Heavy and light chain substitutions in an antibody Fv against a DUF2188 domain-containing protein

The target is a DUF2188 domain-containing protein from Alphaproteobacteria, with this sequence: MASKGQHVIPSGGKWIVRRAGSLRASNTCNTYAEALSKATTIARNQGSGIFVHGKDGRIVRHIPVSKGGSKSK
The starting antibody Fv, heavy and light variable domains, each chain numbered sequentially from its first residue: VH: EVQLQESGPSLVKPSQTLSLTCSVTGVSITSRAWNWIRKFPGNKFEYMGYINQIGFTYYNPSLKSRISFTRDTSKNQFYLKLNSVTTEDTATYYCAIVSEGIWGAGTTVTVSS VL: DVVMTQSPVSLPVSLGDQASISCRSSQSLLDETGFYYLHWFLQKPGQSPKLLIYKTSNRASGVPDRFSGSGSGTDFTFKISRVEAEDLGVYFCFQTSHRPLTFGGGTKLEIK

Co-folded model of the target and the binder:
């Protein structure tokens, strides 16, 4: 079962952000920090979490995100 | 206790497709990232790729046109197919959870006419 | 691909000796999350690889404290403070900081 939310995935020396269940990347980013920032924006708008994939495929981080988000980050 | 066991043919002819199975006990196939790694003669390991908890796959670019991974959650197994094999694909093939240091025992495949 | 160069290829020892193995990478193993993902494992003939050290210096569960790892950047070292007979086999470093994951060529620890 795919985890719901936004997925931050290493791909070809870059990072992609993809919605759970989508075959298409929503964004392609040059850095992890950029990908995480974009995933956070999308996840806040949807009230969903973020799943970060490691280079060996393991989910290494799960970040819950509240809709309408705090500015404390 | 998590255990992994590779199975498949020990001999494959050149140009055929190599198909291997990794059988998993102790955890669900959907709870981990599953890696394929092979060891050539001479202690040379090559990472082949993974299929993870959500079915996302990564293939080593050196193999990407020839390799595919699938899984069957009802059998708790995941699979490797390697097309168009040559003698250079002769190796011991391992399935593994790399992040936990858990490897199968390995299965040796010889590609020979 | 990141090239992992391991030395020596063969390391003859007497029981009780210290053993030291070097692993060098062709580029820094510091990844985007701030860690060096350089690991060490042992493989004995006919056995599965056994993880010993992960993330440079952390011992895997059940690994005796005579095993240690250190290093940063591109240069990493694995040590056994006092070699025991059960330690004989081939030691490998491997990195998970960059895809594809890559492995050293191995160091055979053997009795001289």
């Amino acid at each position: 079962m795919a985890s719901k939310g936004q997925h931050v995935i290493p791909s070809g020396g870059k990072w992609i952000v993809r919605r759970a269940g989508s075959l298409r990347a929503s964004n392609t980013c040059n850095t992890y920090a950029e990908a995480l920032s974009k995933a956070t924006t999308i996840a806040r708008n949807q009230g969903s979490g973020i799943f970060v994939h490691g280079k060996d495929g393991r989910i290494v981080r799960h970040i819950p995100v509240s809709k309408g988000g705090s500015k404390s980050k | 206790e998590v255990q992994l066991q590779e199975s498949g043919p020990s001999l494959v002819k050149p140009s055929q497709t190599l198909s291997l199975t990794c059988s998993v006990t102790g955890v669900s196939i959907t709870s981990r990232a599953w890696n394929w790694i092979r060891k050539f003669p001479g202690n040379k390991f090559e990472y082949m790729g993974y299929i993870n908890q959500i079915g996302f796959t990564y293939y080593n670019p050196s193999l990407k046109s020839r390799i595919s991974f699938t899984r069957d959650t009802s059998k708790n197994q995941f699979y490797l197919k390697l097309n168009s094999v040559t003698t250079e694909d002769t190796a011991t093939y391992y399935c593994a959870i790399v992040s936990e240091g858990i490897w199968g025992a390995g299965t040796t495949v010889t590609v020979s006419s | 691909d990141v090239v992992m160069t391991q030395s020596p290829v063969s390391l003859p020892v007497s029981l009780g000796d210290q053993a030291s193995i070097s692993c060098r990478s062709s580029q820094s193993l510091l990844d985007e999350t701030g860690f060096y993902y350089l690991h060490w494992f042992l493989q004995k003939p006919g056995q599965s690889p056994k993880l010993l050290i992960y993330k440079t210096s952390n011992r895997a569960s059940g690994v005796p404290d005579r095993f240690s790892g250190s290093g940063s950047g591109t240069d990493f070292t694995f040590k056994i403070s006092r070699v025991e007979a059960e330690d004989l086999g081939v030691y490998f470093c491997f990195q998970t900081s960059h895809r594809p994951l890559t492995f050293g060529g191995g160091t055979k620890l053997e009795i001289k």
Structures and outcomes alike are computed, not measured: each reported change in binding reflects how a structure prediction model scores that variant's interface.

True or false: compared with the starting design, heavy A33N + N52R changes binding to the target very little. False; predicted binding deteriorates, and the starting design remains the running best. A33 is in CDR-H1 and N52 in CDR-H2. The substitutions bring in a polar amide and a long positive side chain. Neither the starting design nor this mutant has a placement on the target that can be trusted, so contacts cannot explain the result or divide the blame.

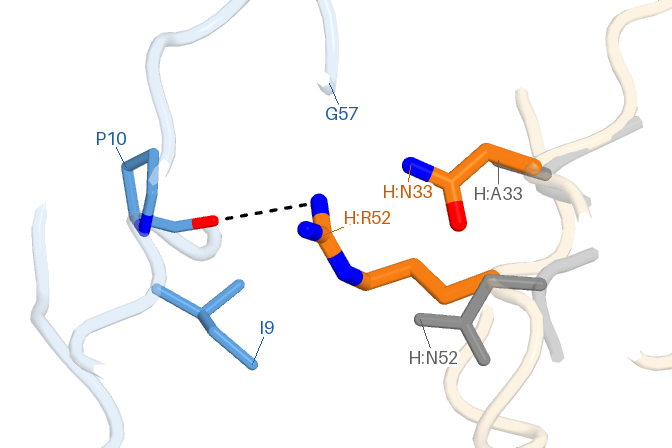
Close-up of heavy A33N and N52R, with the old side chains in gray, the new ones in orange and target residues I9, P10 and G57 in blue; the old binder is laid onto the new pose. Here and below, any dashes link polar atoms that lie close in one sampled model; the discussion ignores those that don't recur across predictions.

Might the heavy S31R + light Y37E variant be expected to bind the target more poorly? No; it should bind better, and it becomes the running best. S31 is in CDR-H1 and Y37 in CDR-L1, and neither had a reliable placement before. Now light E37 lies against K55 of the target, while heavy R31 only grazes the target's R58. A plausible reason is that the glutamate's negative charge suits the lysine. The arginine meets a like charge, but the two substitutions came together and their effects cannot be separated.

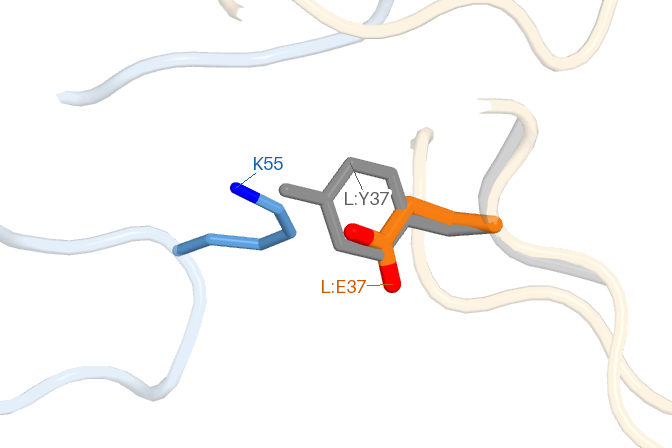
Close-up of light Y37E near target residue K55, with the old binder laid onto the new pose.

Does heavy G55E + V98I improve complementarity at the interface with the target? Yes, predicted binding improves, and the pair is carried forward. Yet the contacts do not show why. In CDR-H2, G55 had a marginal contact with S3 of the target, and E55 has no lasting one. In CDR-H3, position 98 lacks a lasting contact both before and after. Elsewhere, heavy Y50 loses a hydrogen bond to the target's H53, and light R99 loses its packing against I9 and a hydrogen bond to the backbone of G54. The gain stays unexplained, and belongs to the pair.

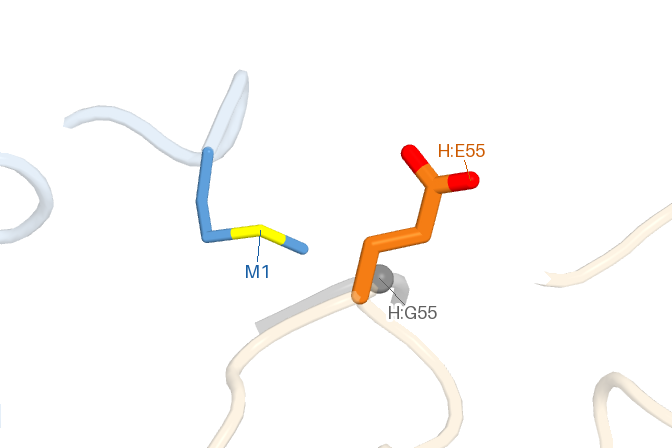
Close-up of heavy G55E, with target residue M1 drawn.

Which direction does binding move with light T33Y? Upward, by prediction, and this mutant is the new running best. T33, in CDR-L1, made no lasting contact with the target. Y33 settles among the target's Y32, V52 and V60 and hydrogen-bonds to the backbone of H53. The whole pose shifts too: heavy F56 now rests on I16, light E37 forms a salt bridge with R58, and light L101 meets K55. The likely reason is that a large aromatic ring can fill a greasy patch that a small threonine leaves empty.

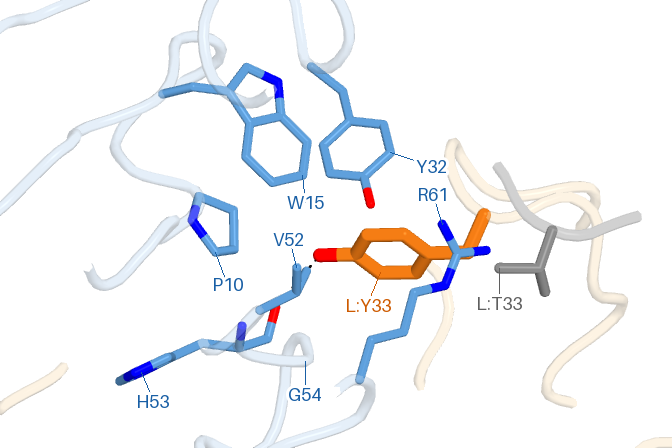
Close-up of light T33Y with target residues P10, W15, Y32, V52, H53, G54 and R61, the old binder laid onto the new pose.

True or false: compared with the running best, light Y33E + R99Y changes binding to the target very little. False; binding is predicted to deteriorate, and the running best stands. E33 loses everything Y33 had: the contacts with Y32, V52 and V60 and the hydrogen bond to the backbone of H53. In CDR-L3, R99 had reached the backbone of P10 and covered P10 and K55; Y99 hydrogen-bonds to the backbone of K55 instead. The pose shifts, and heavy Q53 gains contacts with R58 and I59 while heavy Y50, N52 and I54 lose theirs with D56, H53 and H7. A charged glutamate is probably a poor substitute for an aromatic ring in that patch, though R99Y may share the cost.

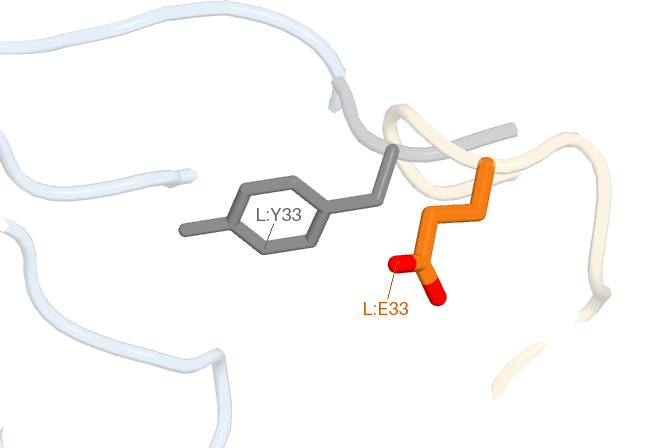
Close-up of light Y33E, with no target residue close enough to be drawn and the old binder laid onto the new pose.

Might the light E32Y + S97D variant be expected to bind the target more poorly? Yes, much poorer binding is expected, and the pair is dropped. E32, in CDR-L1, sits against W15 and Y32 of the target and forms a salt bridge with K55. Y32 of the light chain keeps the two aromatic neighbors but not the salt bridge. In CDR-L3, D97 retains the backbone hydrogen bond that S97 makes to K55, and adds a salt bridge to that lysine and contacts with G12. Those additions do not rescue the mutant, whose pose also shifts. Losing the negative charge at position 32 may be part of the reason, but the pair hides each share.

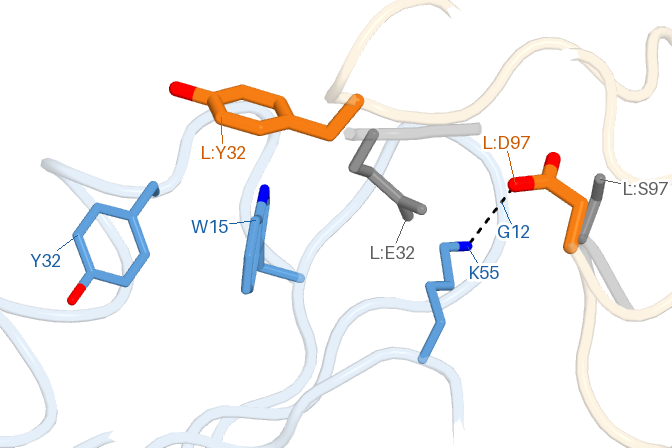
Close-up of light E32Y and S97D with target residues G12, W15, Y32 and K55, the old binder laid onto the new pose.

Does light F35V + R99K improve complementarity at the interface with the target? No, predicted binding worsens, and the running best is kept. F35, in CDR-L1, has no lasting contact with the target, and neither does V35. K99 preserves the hydrogen bond to the backbone of P10 but gives up R99's packing against P10 and K55. Lysine keeps the positive charge, so the lost packing is a plausible contributor; an indirect effect of F35V cannot be excluded.

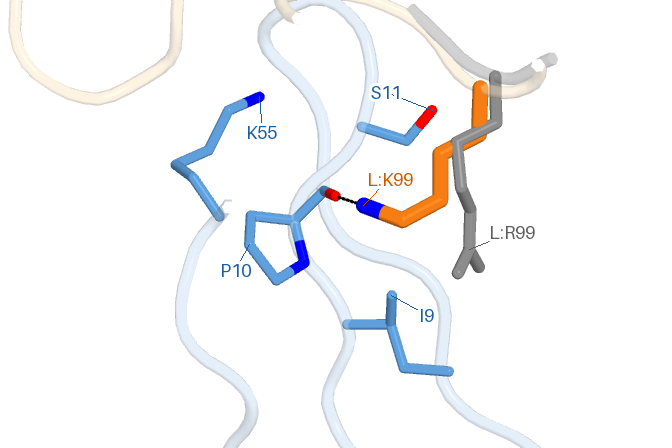
Close-up of light R99K with target residues I9, P10, S11 and K55, the old binder laid onto the new pose.

Which direction does binding move with light Y33G + L101I? Downward, by prediction, so neither substitution is kept. G33 has no side chain with which to hold Y32, V52 and V60, and the hydrogen bond to the backbone of H53 goes as well. In CDR-L3, L101 touched K55 and D56, whereas I101 has no lasting contact. The pose shifts, with heavy Q53 again moving onto R58 and I59 as heavy Y50, N52 and I54 lose contacts. The missing ring is a likely reason, but L101I also costs contacts.

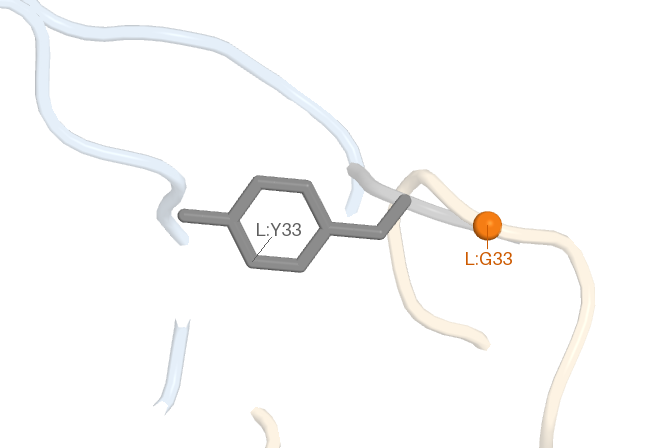
Close-up of light Y33G, with no target residue close enough to be drawn and the old binder laid onto the new pose.

True or false: compared with the running best, heavy Q53E changes binding to the target very little. True, by prediction, and the running best is left as it was. Q53, in CDR-H2, makes only marginal contact with G57 and I59 of the target. E53 is just as peripheral, touching S3 and I59, while its neighbor heavy N52 gains contact with G57. Glutamine and glutamate are nearly the same size, and a residue so loosely engaged probably has little to gain or lose from the added charge.

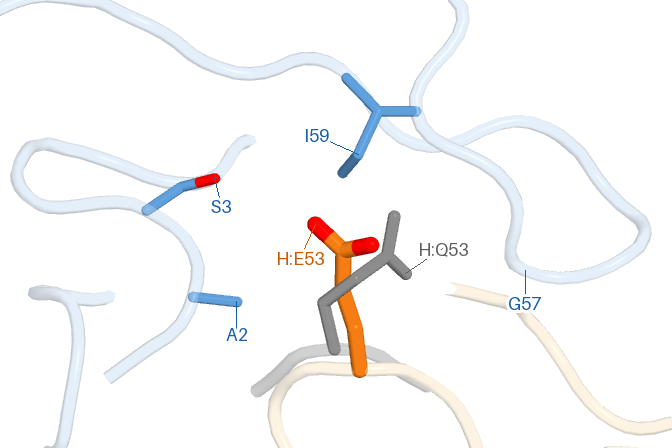
Close-up of heavy Q53E with target residues A2, S3, G57 and I59.

Might the light E37D + H98Y variant be expected to bind the target more poorly? Yes, far poorer binding is expected, and the pair is discarded. E37 forms a salt bridge with R58 of the target; D37 has no lasting contact at all. In CDR-L3, residue 98 brushes K55 as histidine and as tyrosine alike. Aspartate carries the same charge on a shorter side chain, so loss of reach is a reasonable inference, although H98Y is not cleared of blame.

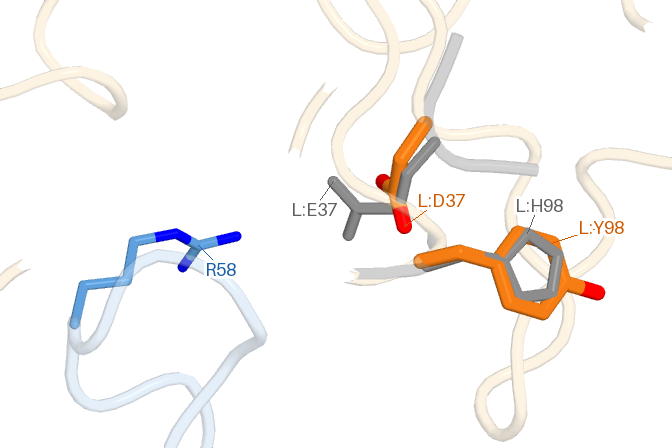
Close-up of light E37D and H98Y, with target residue R58 drawn.

Does light R99E improve complementarity at the interface with the target? Yes, predicted binding improves, and E99 joins the running best. R99 hydrogen-bonded to the backbone of P10 and lay against P10 and K55. E99 hydrogen-bonds to the backbone of G12 instead and stays against K55. This substitution is tested alone, so the gain is its own. The likely reason is charge: arginine put a positive group beside the target's lysine, and glutamate puts a negative one there.

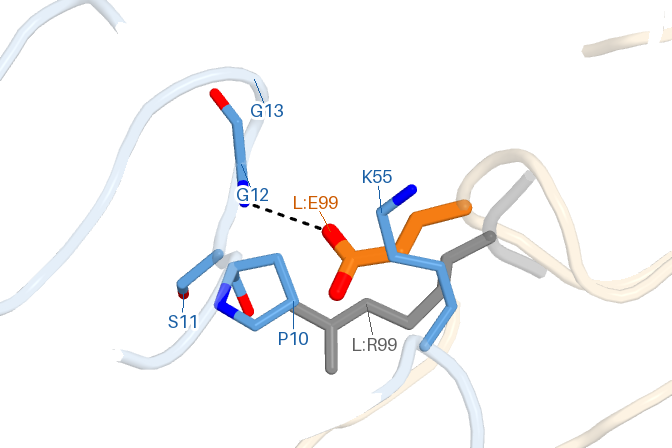
Close-up of light R99E with target residues P10, S11, G12, G13 and K55.

Which direction does binding move with heavy R32K + Q53E? Upward, by prediction, and the pair becomes the running best. Position 32, in CDR-H1, has no lasting contact with the target as arginine or as lysine. E53 now lies firmly against I59, where Q53 was marginal. Nearby, heavy I54 trades H53 for A20, light E99 gains S11, and heavy N52 loses hydrogen bonds to H53 and to the backbone of G57. Q53E alone was predicted neutral, but that was before light R99E, so the gain cannot be assigned to R32K. The mixed contacts do not settle the reason.

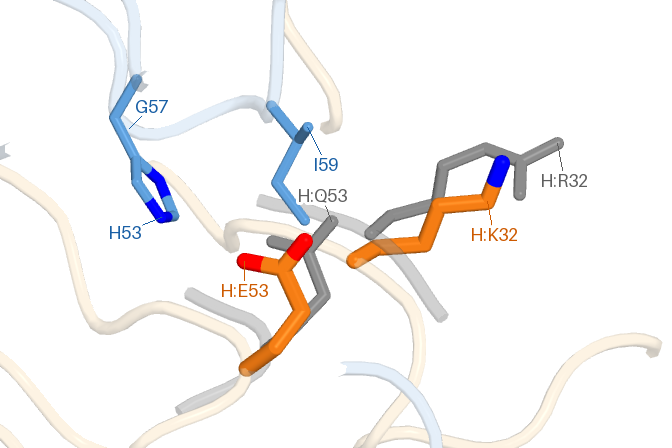
Close-up of heavy R32K and Q53E with target residues H53, G57 and I59.

True or false: compared with the running best, light T56V changes binding to the target very little. True, by prediction, and the substitution is not adopted. Residue 56, in CDR-L2, has no lasting contact with the target in either form. Light Y33 gains contact with H53 while light E32 loses its contact with Y32 of the target. Exchanging a hydroxyl for a methyl away from the interface plausibly matters little.

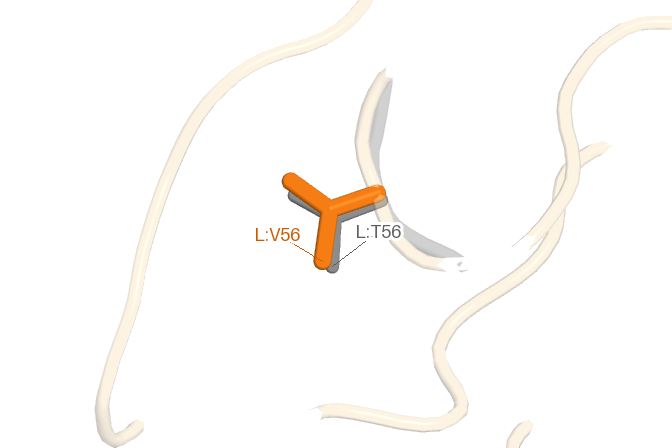
Close-up of light T56V, with no target residue close enough to be drawn.

Might the heavy T57V + light T56V variant be expected to bind the target more poorly? No; binding should be similar, and the running best is unchanged. Heavy T57 is in CDR-H2, and like light T56 it has no lasting contact with the target before or after. The only change noted is light Y33 gaining contact with H53. Two small substitutions, both off the contact surface, probably leave the interface much as it was.

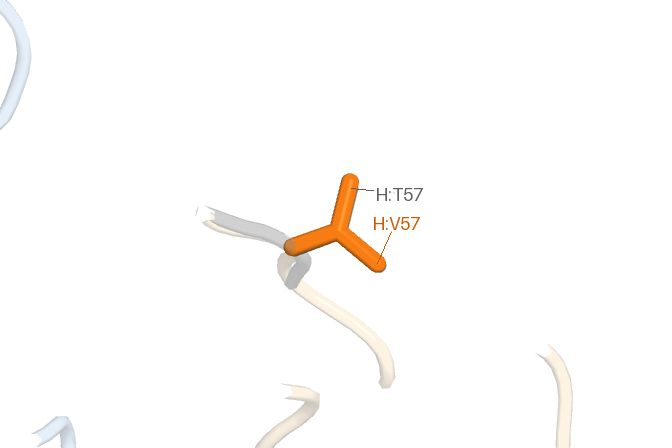
Close-up of heavy T57V, with no target residue close enough to be drawn.

Does heavy I54G improve complementarity at the interface with the target? No, predicted binding worsens, and I54 is retained. In CDR-H2, I54 covers H7 and A20 of the target; G54 manages only a glancing contact with A2. The neighbors suffer too: heavy E53 loses I59, and heavy F56 loses S11 and I16. Heavy N52 gains hydrogen bonds to H53 and to the backbone of G57, and heavy A33 gains R58, without making up the deficit. The substitution stands alone, and the likely reason is the loss of a bulky hydrophobic side chain.

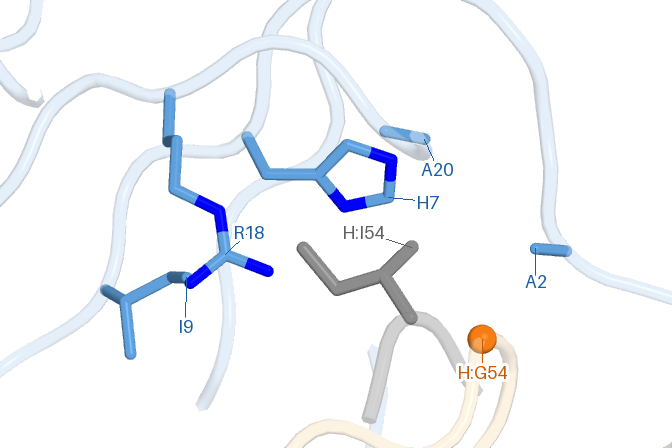
Close-up of heavy I54G with target residues A2, H7, I9, R18 and A20.

Which direction does binding move with heavy E55A + T57V? Nowhere; it is predicted to stay flat, and the running best stands. Neither CDR-H2 position has a lasting contact with the target, before or after. Removing the charge of E55 therefore seems to cost nothing here, which fits a side chain that engages no partner.

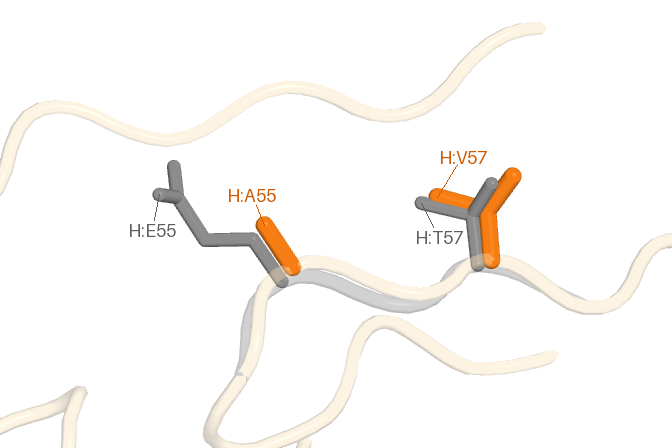
Close-up of heavy E55A and T57V, with no target residue close enough to be drawn.

True or false: compared with the running best, heavy T57V changes binding to the target very little. True, by prediction, and the running best is kept. Tested alone, the substitution again leaves residue 57 without a lasting contact. Threonine and valine are similar in size, and with no target residue engaged, the change in polarity probably has little to act on.

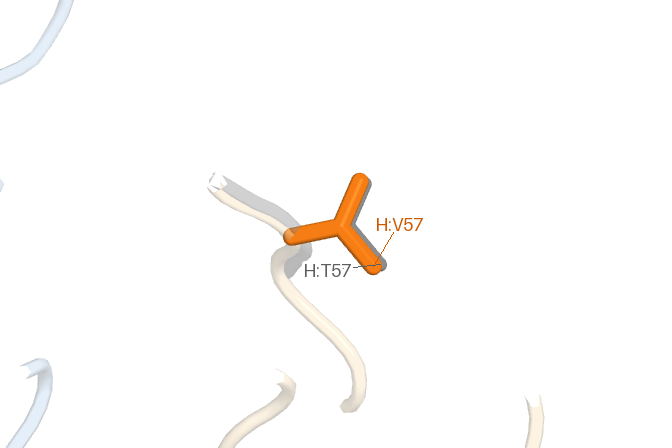
Close-up of heavy T57V, with no target residue close enough to be drawn.

Might the light G34N variant be expected to bind the target more poorly? No; binding should be similar, and the substitution is not taken up. G34 is in CDR-L1, next to the important Y33, yet it has no lasting contact with the target, and N34 finds none either. The added amide probably goes unused.

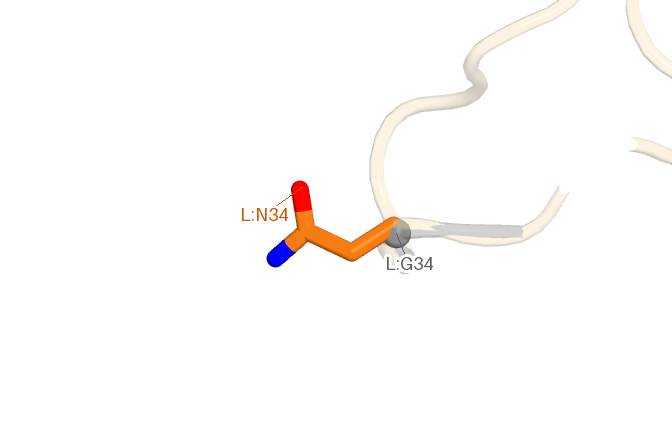
Close-up of light G34N, with no target residue close enough to be drawn.

The best design overall is the mutant that gained heavy R32K + Q53E. Relative to the start it carries heavy S31R, R32K, Q53E, G55E and V98I, and light T33Y, Y37E and R99E. It is predicted to bind far better than the starting design, with a confidently placed interface.
Final design: VH: EVQLQESGPSLVKPSQTLSLTCSVTGVSITRKAWNWIRKFPGNKFEYMGYINEIEFTYYNPSLKSRISFTRDTSKNQFYLKLNSVTTEDTATYYCAIISEGIWGAGTTVTVSS VL: DVVMTQSPVSLPVSLGDQASISCRSSQSLLDEYGFYELHWFLQKPGQSPKLLIYKTSNRASGVPDRFSGSGSGTDFTFKISRVEAEDLGVYFCFQTSHEPLTFGGGTKLEIK

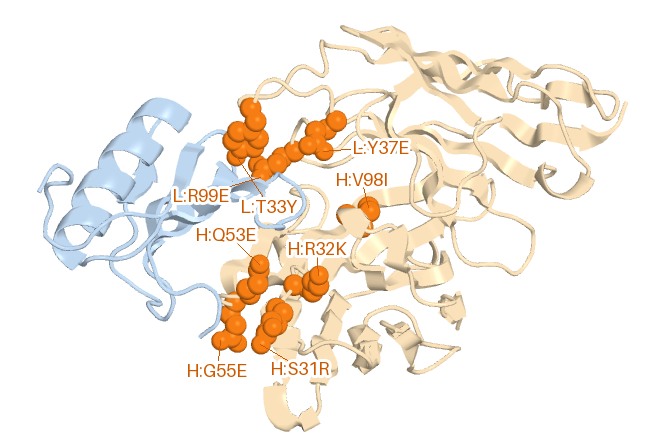
The whole final complex, with the target in pale blue, the binder in pale orange and the side chains that differ from the start as orange spheres.

What does this target want from a binder? The predictions favor negative charge on the light chain facing the target's K55 and R58. E32 pairs with K55, E37 with R58, and E99 lies against K55 while hydrogen-bonding to the backbone of G12. The case is firmest at position 99, where glutamate beats arginine in a single substitution; lysine and tyrosine there appeared only in losing pairs. At position 37, length seems to matter as well as charge, though the aspartate variant also carried H98Y.

Acid is not welcome everywhere. Light position 33 favors a large aromatic residue against W15, Y32, V52 and V60. Tyrosine improves on threonine by itself, while glutamate and glycine both lose the contacts, each in a losing pair.

The heavy chain's share is mostly hydrophobic. I54 covers H7 and A20, and its replacement by glycine alone is predicted to hurt. F56 rests on I9, S11, I16 and R18 and looks worth keeping, though no substitution tests it. E53 lies against I59, but its benefit is seen only together with R32K.

The predictions advise against trimming Y33 or I54, removing the acid at light 32, or shortening the one at light 37, with the paired cases less certain. Extra positive charge near K55 and R58 also looks unpromising, although heavy R31 arrived in an improving pair. Light K55 of the binder sits near the target's R58, a like-charge pairing that remains untested. Heavy 57 and light 34 and 56 tolerate the changes tried, as does heavy 55 when E55A is paired with T57V, so they offer little leverage on binding.